# A minibinder for a retrotransposon gag domain

The target is a retrotransposon gag domain-containing protein from the myrtle rust fungus, Austropuccinia psidii MF-1. The site spans several helices, their adjoining loops and the start of the chain.

Target sequence, possibly one domain of the protein: MKAPECFDGTQTFKVRSFIQSCQLIFHNKLANFSQDRKKVLYATSFLIGRAAKWIEPYLSNLNNQDSSYLFNSWPLFESQLFTLFGNPNEVRKAEAELDGFRMKEGGNVALYIADFRSLGSRIGYWGERALIHNFRKGLASRILDQFAFHPSNIDSLQDLMDISLEIDTRYNERQKEKKPEASKSNYSHH

Starting minibinder, 89 residues long: MKISPEEVLKEIREERKEYGKSDKIDFPKEDIEKILELLKKGDKDEALKLLAEVNRKYKPENPIYRVLFSYIDLDDVDMIEVFEELLKE

Predicted complex (target, then binder):
Amino acid sequence: MKAPECFDGTQTFKVRSFIQSCQLIFHNKLANFSQDRKKVLYATSFLIGRAAKWIEPYLSNLNNQDSSYLFNSWPLFESQLFTLFGNPNEVRKAEAELDGFRMKEGGNVALYIADFRSLGSRIGYWGERALIHNFRKGLASRILDQFAFHPSNIDSLQDLMDISLEIDTRYNERQKEKKPEASKSNYSHH
Amino acid sequence: MKISPEEVLKEIREERKEYGKSDKIDFPKEDIEKILELLKKGDKDEALKLLAEVNRKYKPENPIYRVLFSYIDLDDVDMIEVFEELLKE
Repeated sequence: MKAPECFDGTQTFKVRSFIQSCQLIFHNKLANFSQDRKKVLYATSFLIGRAAKWIEPYLSNLNNQDSSYLFNSWPLFESQLFTLFGNPNEVRKAEAELDGFRMKEGGNVALYIADFRSLGSRIGYWGERALIHNFRKGLASRILDQFAFHPSNIDSLQDLMDISLEIDTRYNERQKEKKPEASKSNYSHH
Repeated sequence: MKISPEEVLKEIREERKEYGKSDKIDFPKEDIEKILELLKKGDKDEALKLLAEVNRKYKPENPIYRVLFSYIDLDDVDMIEVFEELLKE
């Protein structure tokens, strides 16, 4: 697993890729990253240039209340990177993209989940009910049709994603039982 | 729950493998010795500053300092023990 590229804060389009690189590391090494403070310090070690100048006062005074809040919360750290080094037009574009974001009917639910989470994280302020609404709206019909038969309540975005993935897994297993050649469909990012 | 010095050393060895380095942890011991002395004196802020400087000097070429930096301000690990164990390498 490659370490993230150093982030200097000068290219607004790189904010998301830097955060995603860090998150991939955290996910791949969960035992090493159980604490947000370790996550934030890890990411801080890759900051250079303009981004390093931003974080330096916080490192110089760890006992400060603002430093404690920043270093103890990965979501806050992530939000600060987008606010300070992101592009406001990129947030508006992410909102527009998410509103119209749809899974292909023969598409992969896992890829849809990954893309949806990426878009949602770039917005940052949508409530969970809005995210649930948009995620459900973008699901393929074959997934939506199976929700009527699913016994679980959907109380969160994570529940919706988990159930959608279970349905897709059973669908793929059923296709193997029918012994068809694999679909020629290609997964796409829209 | 406590994180042992061996768990930290394991993470360092894993990071070194991603750069094609051996399992042996090779580093300028002077850097580790200076930081350890600050930790023993209770000068945690100065130890963090020095470690940040050393980390910037070596960047991805020597991941030991990055891993140490990610642990040095955590309550779950005795960093004095970690640094002492490193000096035995």

Every structure and binding effect here is computed rather than measured. Each variant edits the binder's running best and is compared with it.

## Helix 4 and the middle of the site

Is D45L together with F69P favourable or unfavourable for binding? Unfavourable, the prediction says. Binder D45 only grazes target L62, while binder F69 rests against target L41, T44, S45 and L59. The variant cannot be placed reliably on the target. Proline may disturb helix 4, but the pair does not separate the two effects.

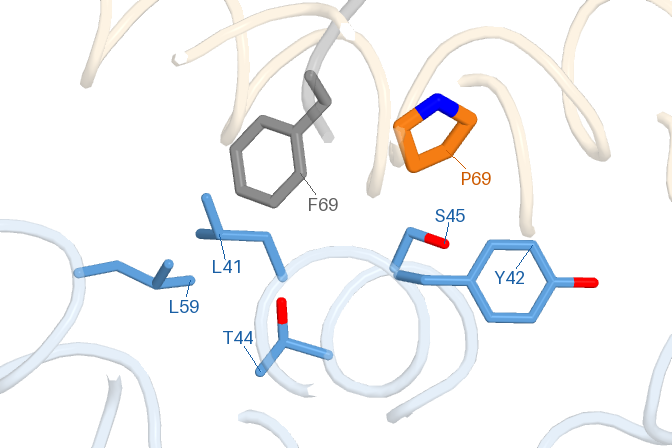
F69P beside target L41, T44, S45 and L59, with the old side chain gray, the new one orange and target residues blue. Dashes in these pictures mark polar contacts in a single prediction; some don't hold up in repeat predictions, and the text doesn't count them.

Is the F69L variant a stronger binder than the running best? Yes, it is predicted to be stronger, and it is carried forward. Leucine keeps only the contact with target S45, while binder R56 gains a salt bridge to target E56. Perhaps removing the bulky ring lets the binder settle better.

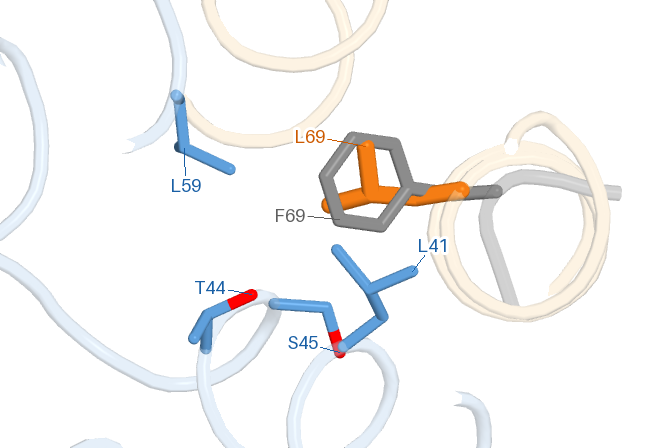
F69L with target L41, T44, S45 and L59.

## The flanking helices and the loop after helix 4

Does E14S compromise binding? Yes, predicted binding is badly compromised. Binder E14, on helix 1, merely brushes target N32, yet serine leaves no dependable pose. The contacts do not explain so large a loss.

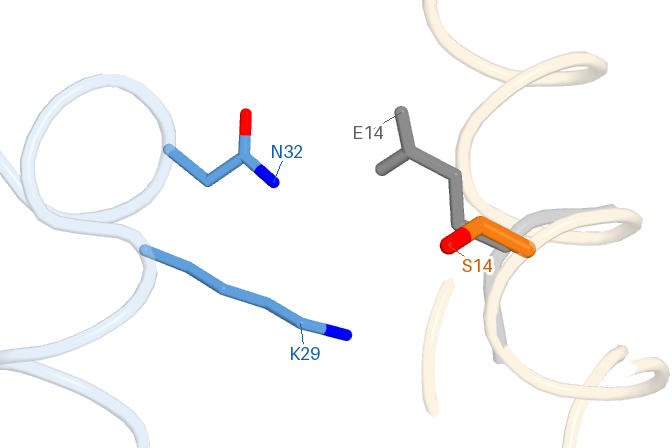
E14S near target K29 and N32.

Is E14Y an improvement over the running best? No, it is a large step backward in the model. The light touch on target N32 again gives way to an uncertain placement. Since small and large neutral replacements both fail, glutamate's charge may matter.

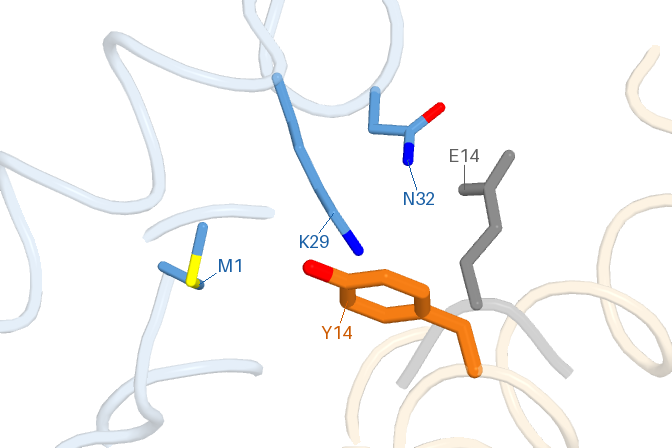
E14Y near target M1, K29 and N32.

With D73Q, would the binder hold the target more firmly? No, the expected hold is far weaker. Binder D73, in the loop after helix 4, makes a salt bridge and a backbone hydrogen bond with target R37 and leans on target L62. Glutamine yields no reliable pose, plausibly because it lacks the charge that pairs with arginine.

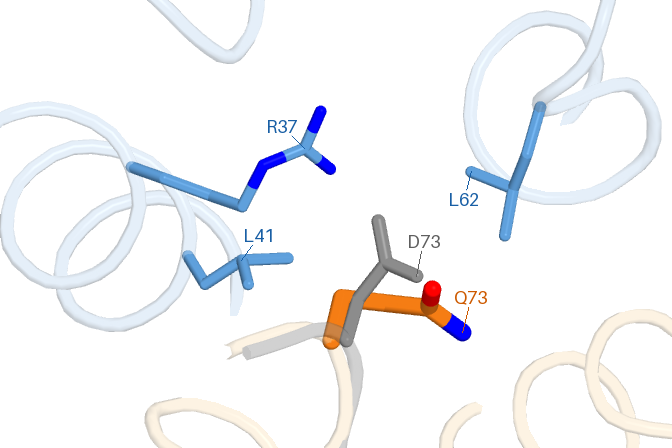
D73Q with target R37, L41 and L62.

Is D45L alone favourable or unfavourable? It is computed to be unfavourable. On helix 3, binder D45 skims target S60, N61 and L62. Leucine settles against that L62, and binder E18 and K49 gain contacts with target K29 and S60, respectively. Despite these additions, a polar side chain may better suit the exposed backbone here.

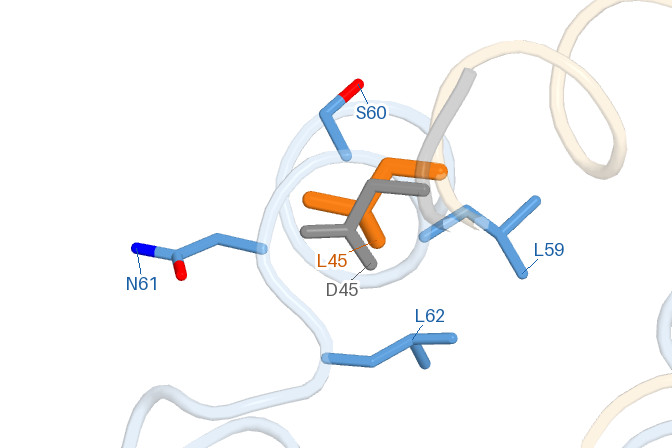
D45L beside target S60, N61 and L62.

Is the D73H variant a stronger binder than the running best? No, it is predicted to be much weaker. Aspartate's bonds to target R37 give way to a complex with no trustworthy arrangement. Histidine, like glutamine, is larger and lacks a negative charge, suggesting that this position needs a short acid.

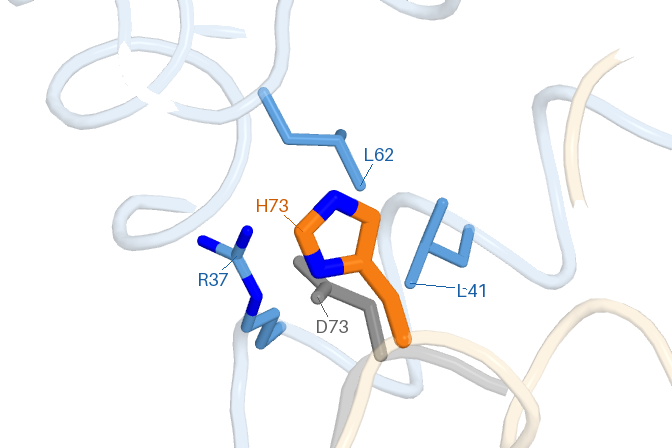
D73H laid onto the earlier design's pose, with target R37, L41 and L62.

Do E15W and L74A together compromise binding? Yes, severely, according to the model. Binder E15, on helix 1, forms a salt bridge with target K29, and binder loop residue L74 lies against target Q35, R37 and K38. The variant has no convincing pose. Lost charge, tryptophan's bulk or lost loop packing could each be responsible.

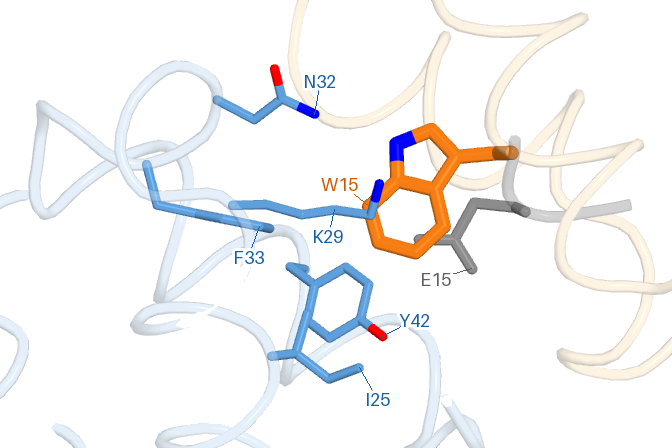
E15W among target I25, K29, N32, F33 and Y42.

## Helix 4 and its adjoining loop

Is L69Q an improvement over the running best? Yes, a predicted improvement, and it becomes the running best. Glutamine keeps leucine's contact with target S45 and adds a hydrogen bond to target T44, so an amide seems to suit these hydroxyl-bearing residues. Elsewhere, binder E18 trades target M1 for a salt bridge with target K29, and binder D45 settles against target N61.

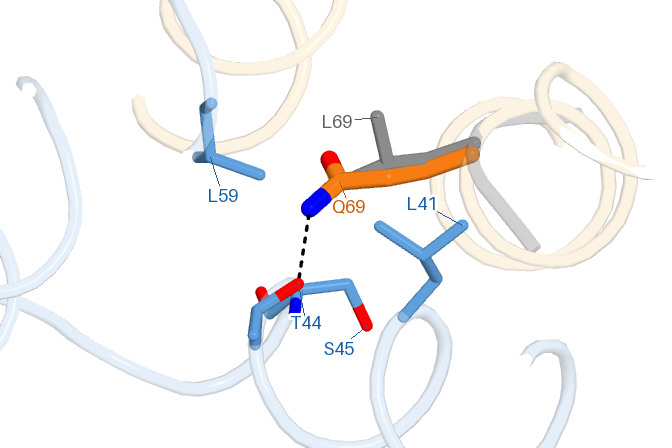
L69Q with target L41, T44, S45 and L59.

Would L74F give the binder a firmer grip? No, the modelled grip is far looser. Leucine fits against target Q35, R37 and K38, whereas phenylalanine leaves the placement unresolved. A rigid ring may be too large for the space beside those long side chains.

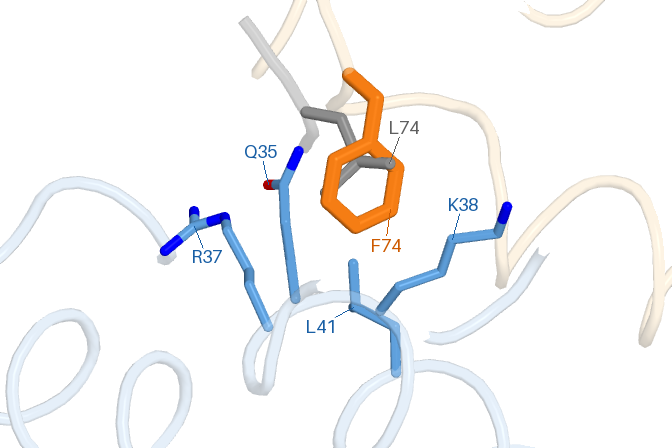
L74F beside target Q35, R37, K38 and L41.

## Along helix 3

Is R56T favourable or unfavourable for binding? Strongly unfavourable, by prediction. Binder R56 reaches target E56 to form a salt bridge, and with threonine no reliable complex emerges. A short, neutral side chain cannot make that bridge, and threonine's branching may also destabilize the helix.

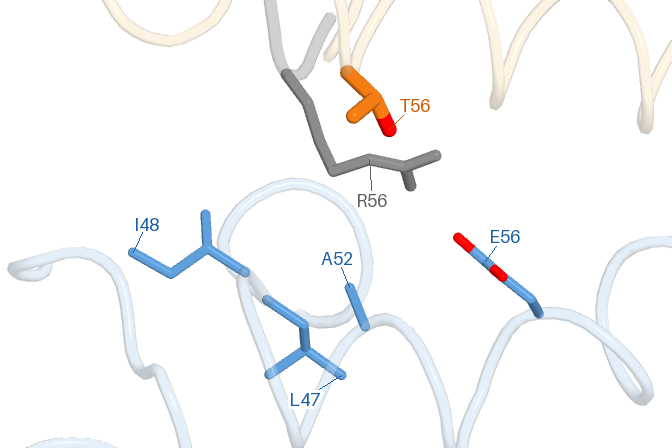
R56T with target L47, I48, A52 and E56.

Is the variant with D45N and L48I a stronger binder than the running best? Yes, it is predicted to be far stronger, and both edits are kept. Binder D45 contacts target S60 and N61 and hydrogen-bonds to the backbone of target L62. Asparagine stays against target S60 and bonds to that residue's backbone instead. Binder I48, like the leucine before it, touches target L59 and L62.

Further away, binder R56 gains packing against target I48, and binder E18 returns from target K29 to target M1. Asparagine's ability to donate a hydrogen bond may help, as may isoleucine's shape, but neither edit can be credited alone.

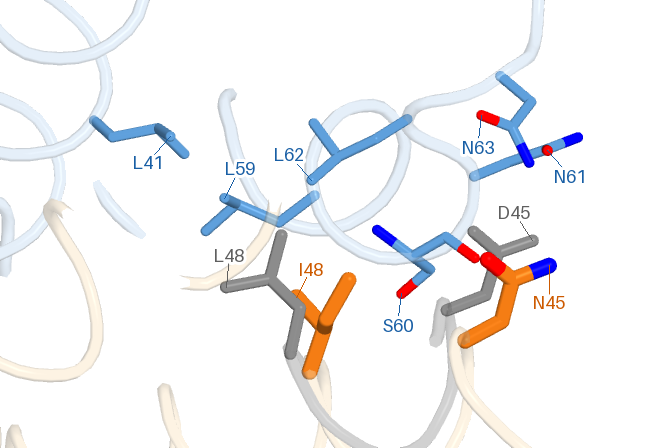
D45N and L48I with target L59, S60, N61 and L62.

Does N45P compromise binding? Yes, computed binding suffers. Asparagine hydrogen-bonds to the backbone of target S60, while proline hardly reaches that residue. The missing bond is a likely cause, though distant contacts also change, with binder Y19 losing its packing against target K2.

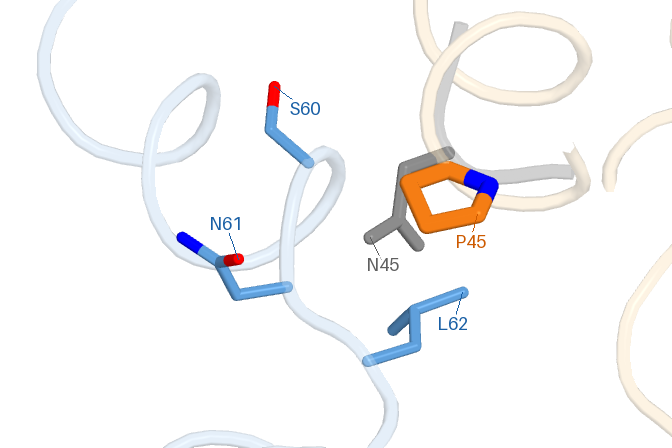
N45P beside target S60, N61 and L62.

## Where helices 1 and 4 meet the target

Is Q69Y an improvement over the running best? No, it is a major predicted setback. Tyrosine keeps the hydrogen bond to target T44 and the contact with target S45, and adds packing against target L41 and L59. However, binder N45 loses target S60, and binder I48 loses target L59. The ring appears to fit at the expense of helix 3.

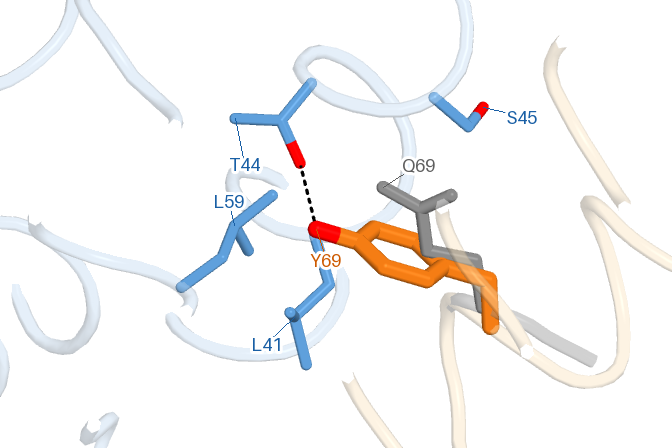
Q69Y with target L41, T44, S45 and L59.

With E11Q, would the binder hold on more firmly? No, much less firmly in the model. This helix 1 position still touches target N32, but its salt bridge with target K38 becomes a hydrogen bond. Binder N45 also loses its bond to target S60, while binder E15 and R66 gain contacts with target Y42. Because the two side chains are so alike in shape, charge is the likely difference.

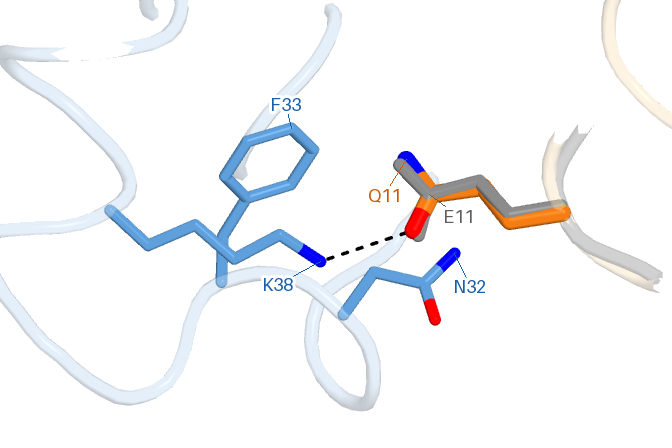
E11Q beside target N32, F33 and K38.

Is Q69L favourable or unfavourable at this point? The prediction is unfavourable. Leucine retains the contact with target S45 but cannot hydrogen-bond to target T44. With no other contact changing, this supports the inference that the bond gives glutamine its advantage.

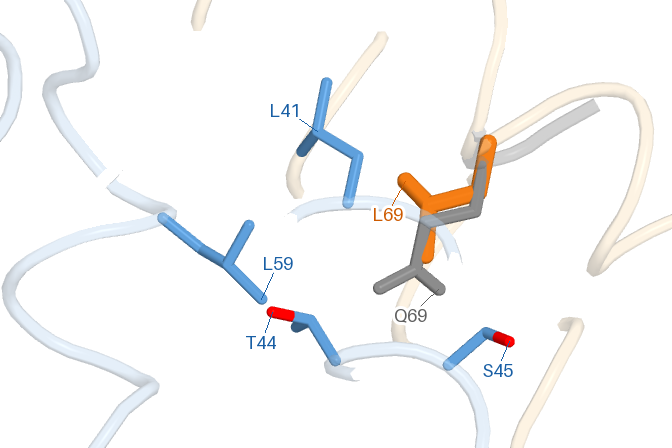
Q69L with target L41, T44, S45 and L59.

Is the variant with Q69F and Y71L a stronger binder than the running best? No, it is expected to be far weaker. Phenylalanine lies against target L41, T44 and S45 without glutamine's hydrogen bond. Binder Y71 touches and hydrogen-bonds to target K38, whereas leucine finds no steady partner. The binder shifts, and its E11, N45 and I48 each lose an interaction. Either edit, or both, could be responsible.

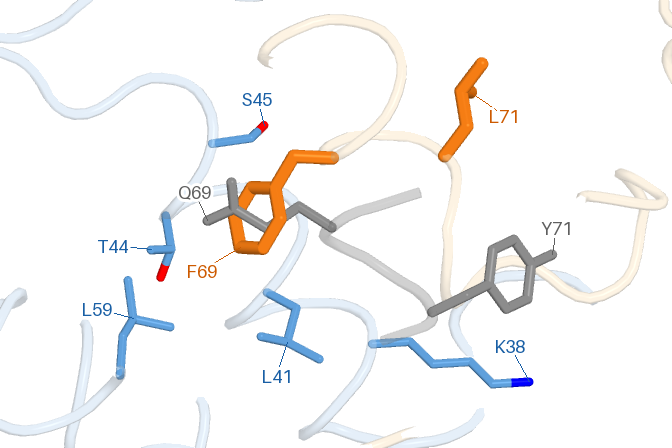
Q69F and Y71L with target K38, L41, T44, S45 and L59.

## The whole interface

The overall best is the variant that introduces D45N and L48I, which also carries F69Q relative to the start. It has a confidently modelled interface and is predicted to bind far better than the starting design.

Its sequence: MKISPEEVLKEIREERKEYGKSDKIDFPKEDIEKILELLKKGDKNEAIKLLAEVNRKYKPENPIYRVLQSYIDLDDVDMIEVFEELLKE

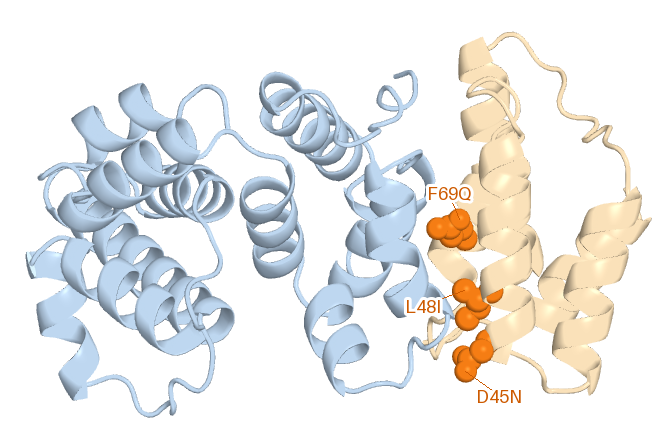
The final complex, with the target pale blue, the binder pale orange and the side chains that differ from the start as orange spheres.

What, then, does this target want? The predictions favour complementary charges: binder E11 against target K38, binder D73 against target R37, and binder R56 against target E56. They also favour keeping binder E14, despite its faint contact. Binder E15 and Y71 engage target K29 and K38, respectively, though neither is tested alone.

At binder position 69, they prefer glutamine, which can hydrogen-bond to target T44 without the bulk of a ring. On helix 3, they favour binder N45 and I48 together, an amide for the backbone of target S60 and an aliphatic side chain for target L59 and L62. Leucine suits binder position 74.

The predictions argue against neutralizing those charges, against aromatic rings at binder positions 69 and 74, and against leucine or proline at binder position 45. They favour side chains that match their neighbours' chemistry while leaving the rest of the interface seated.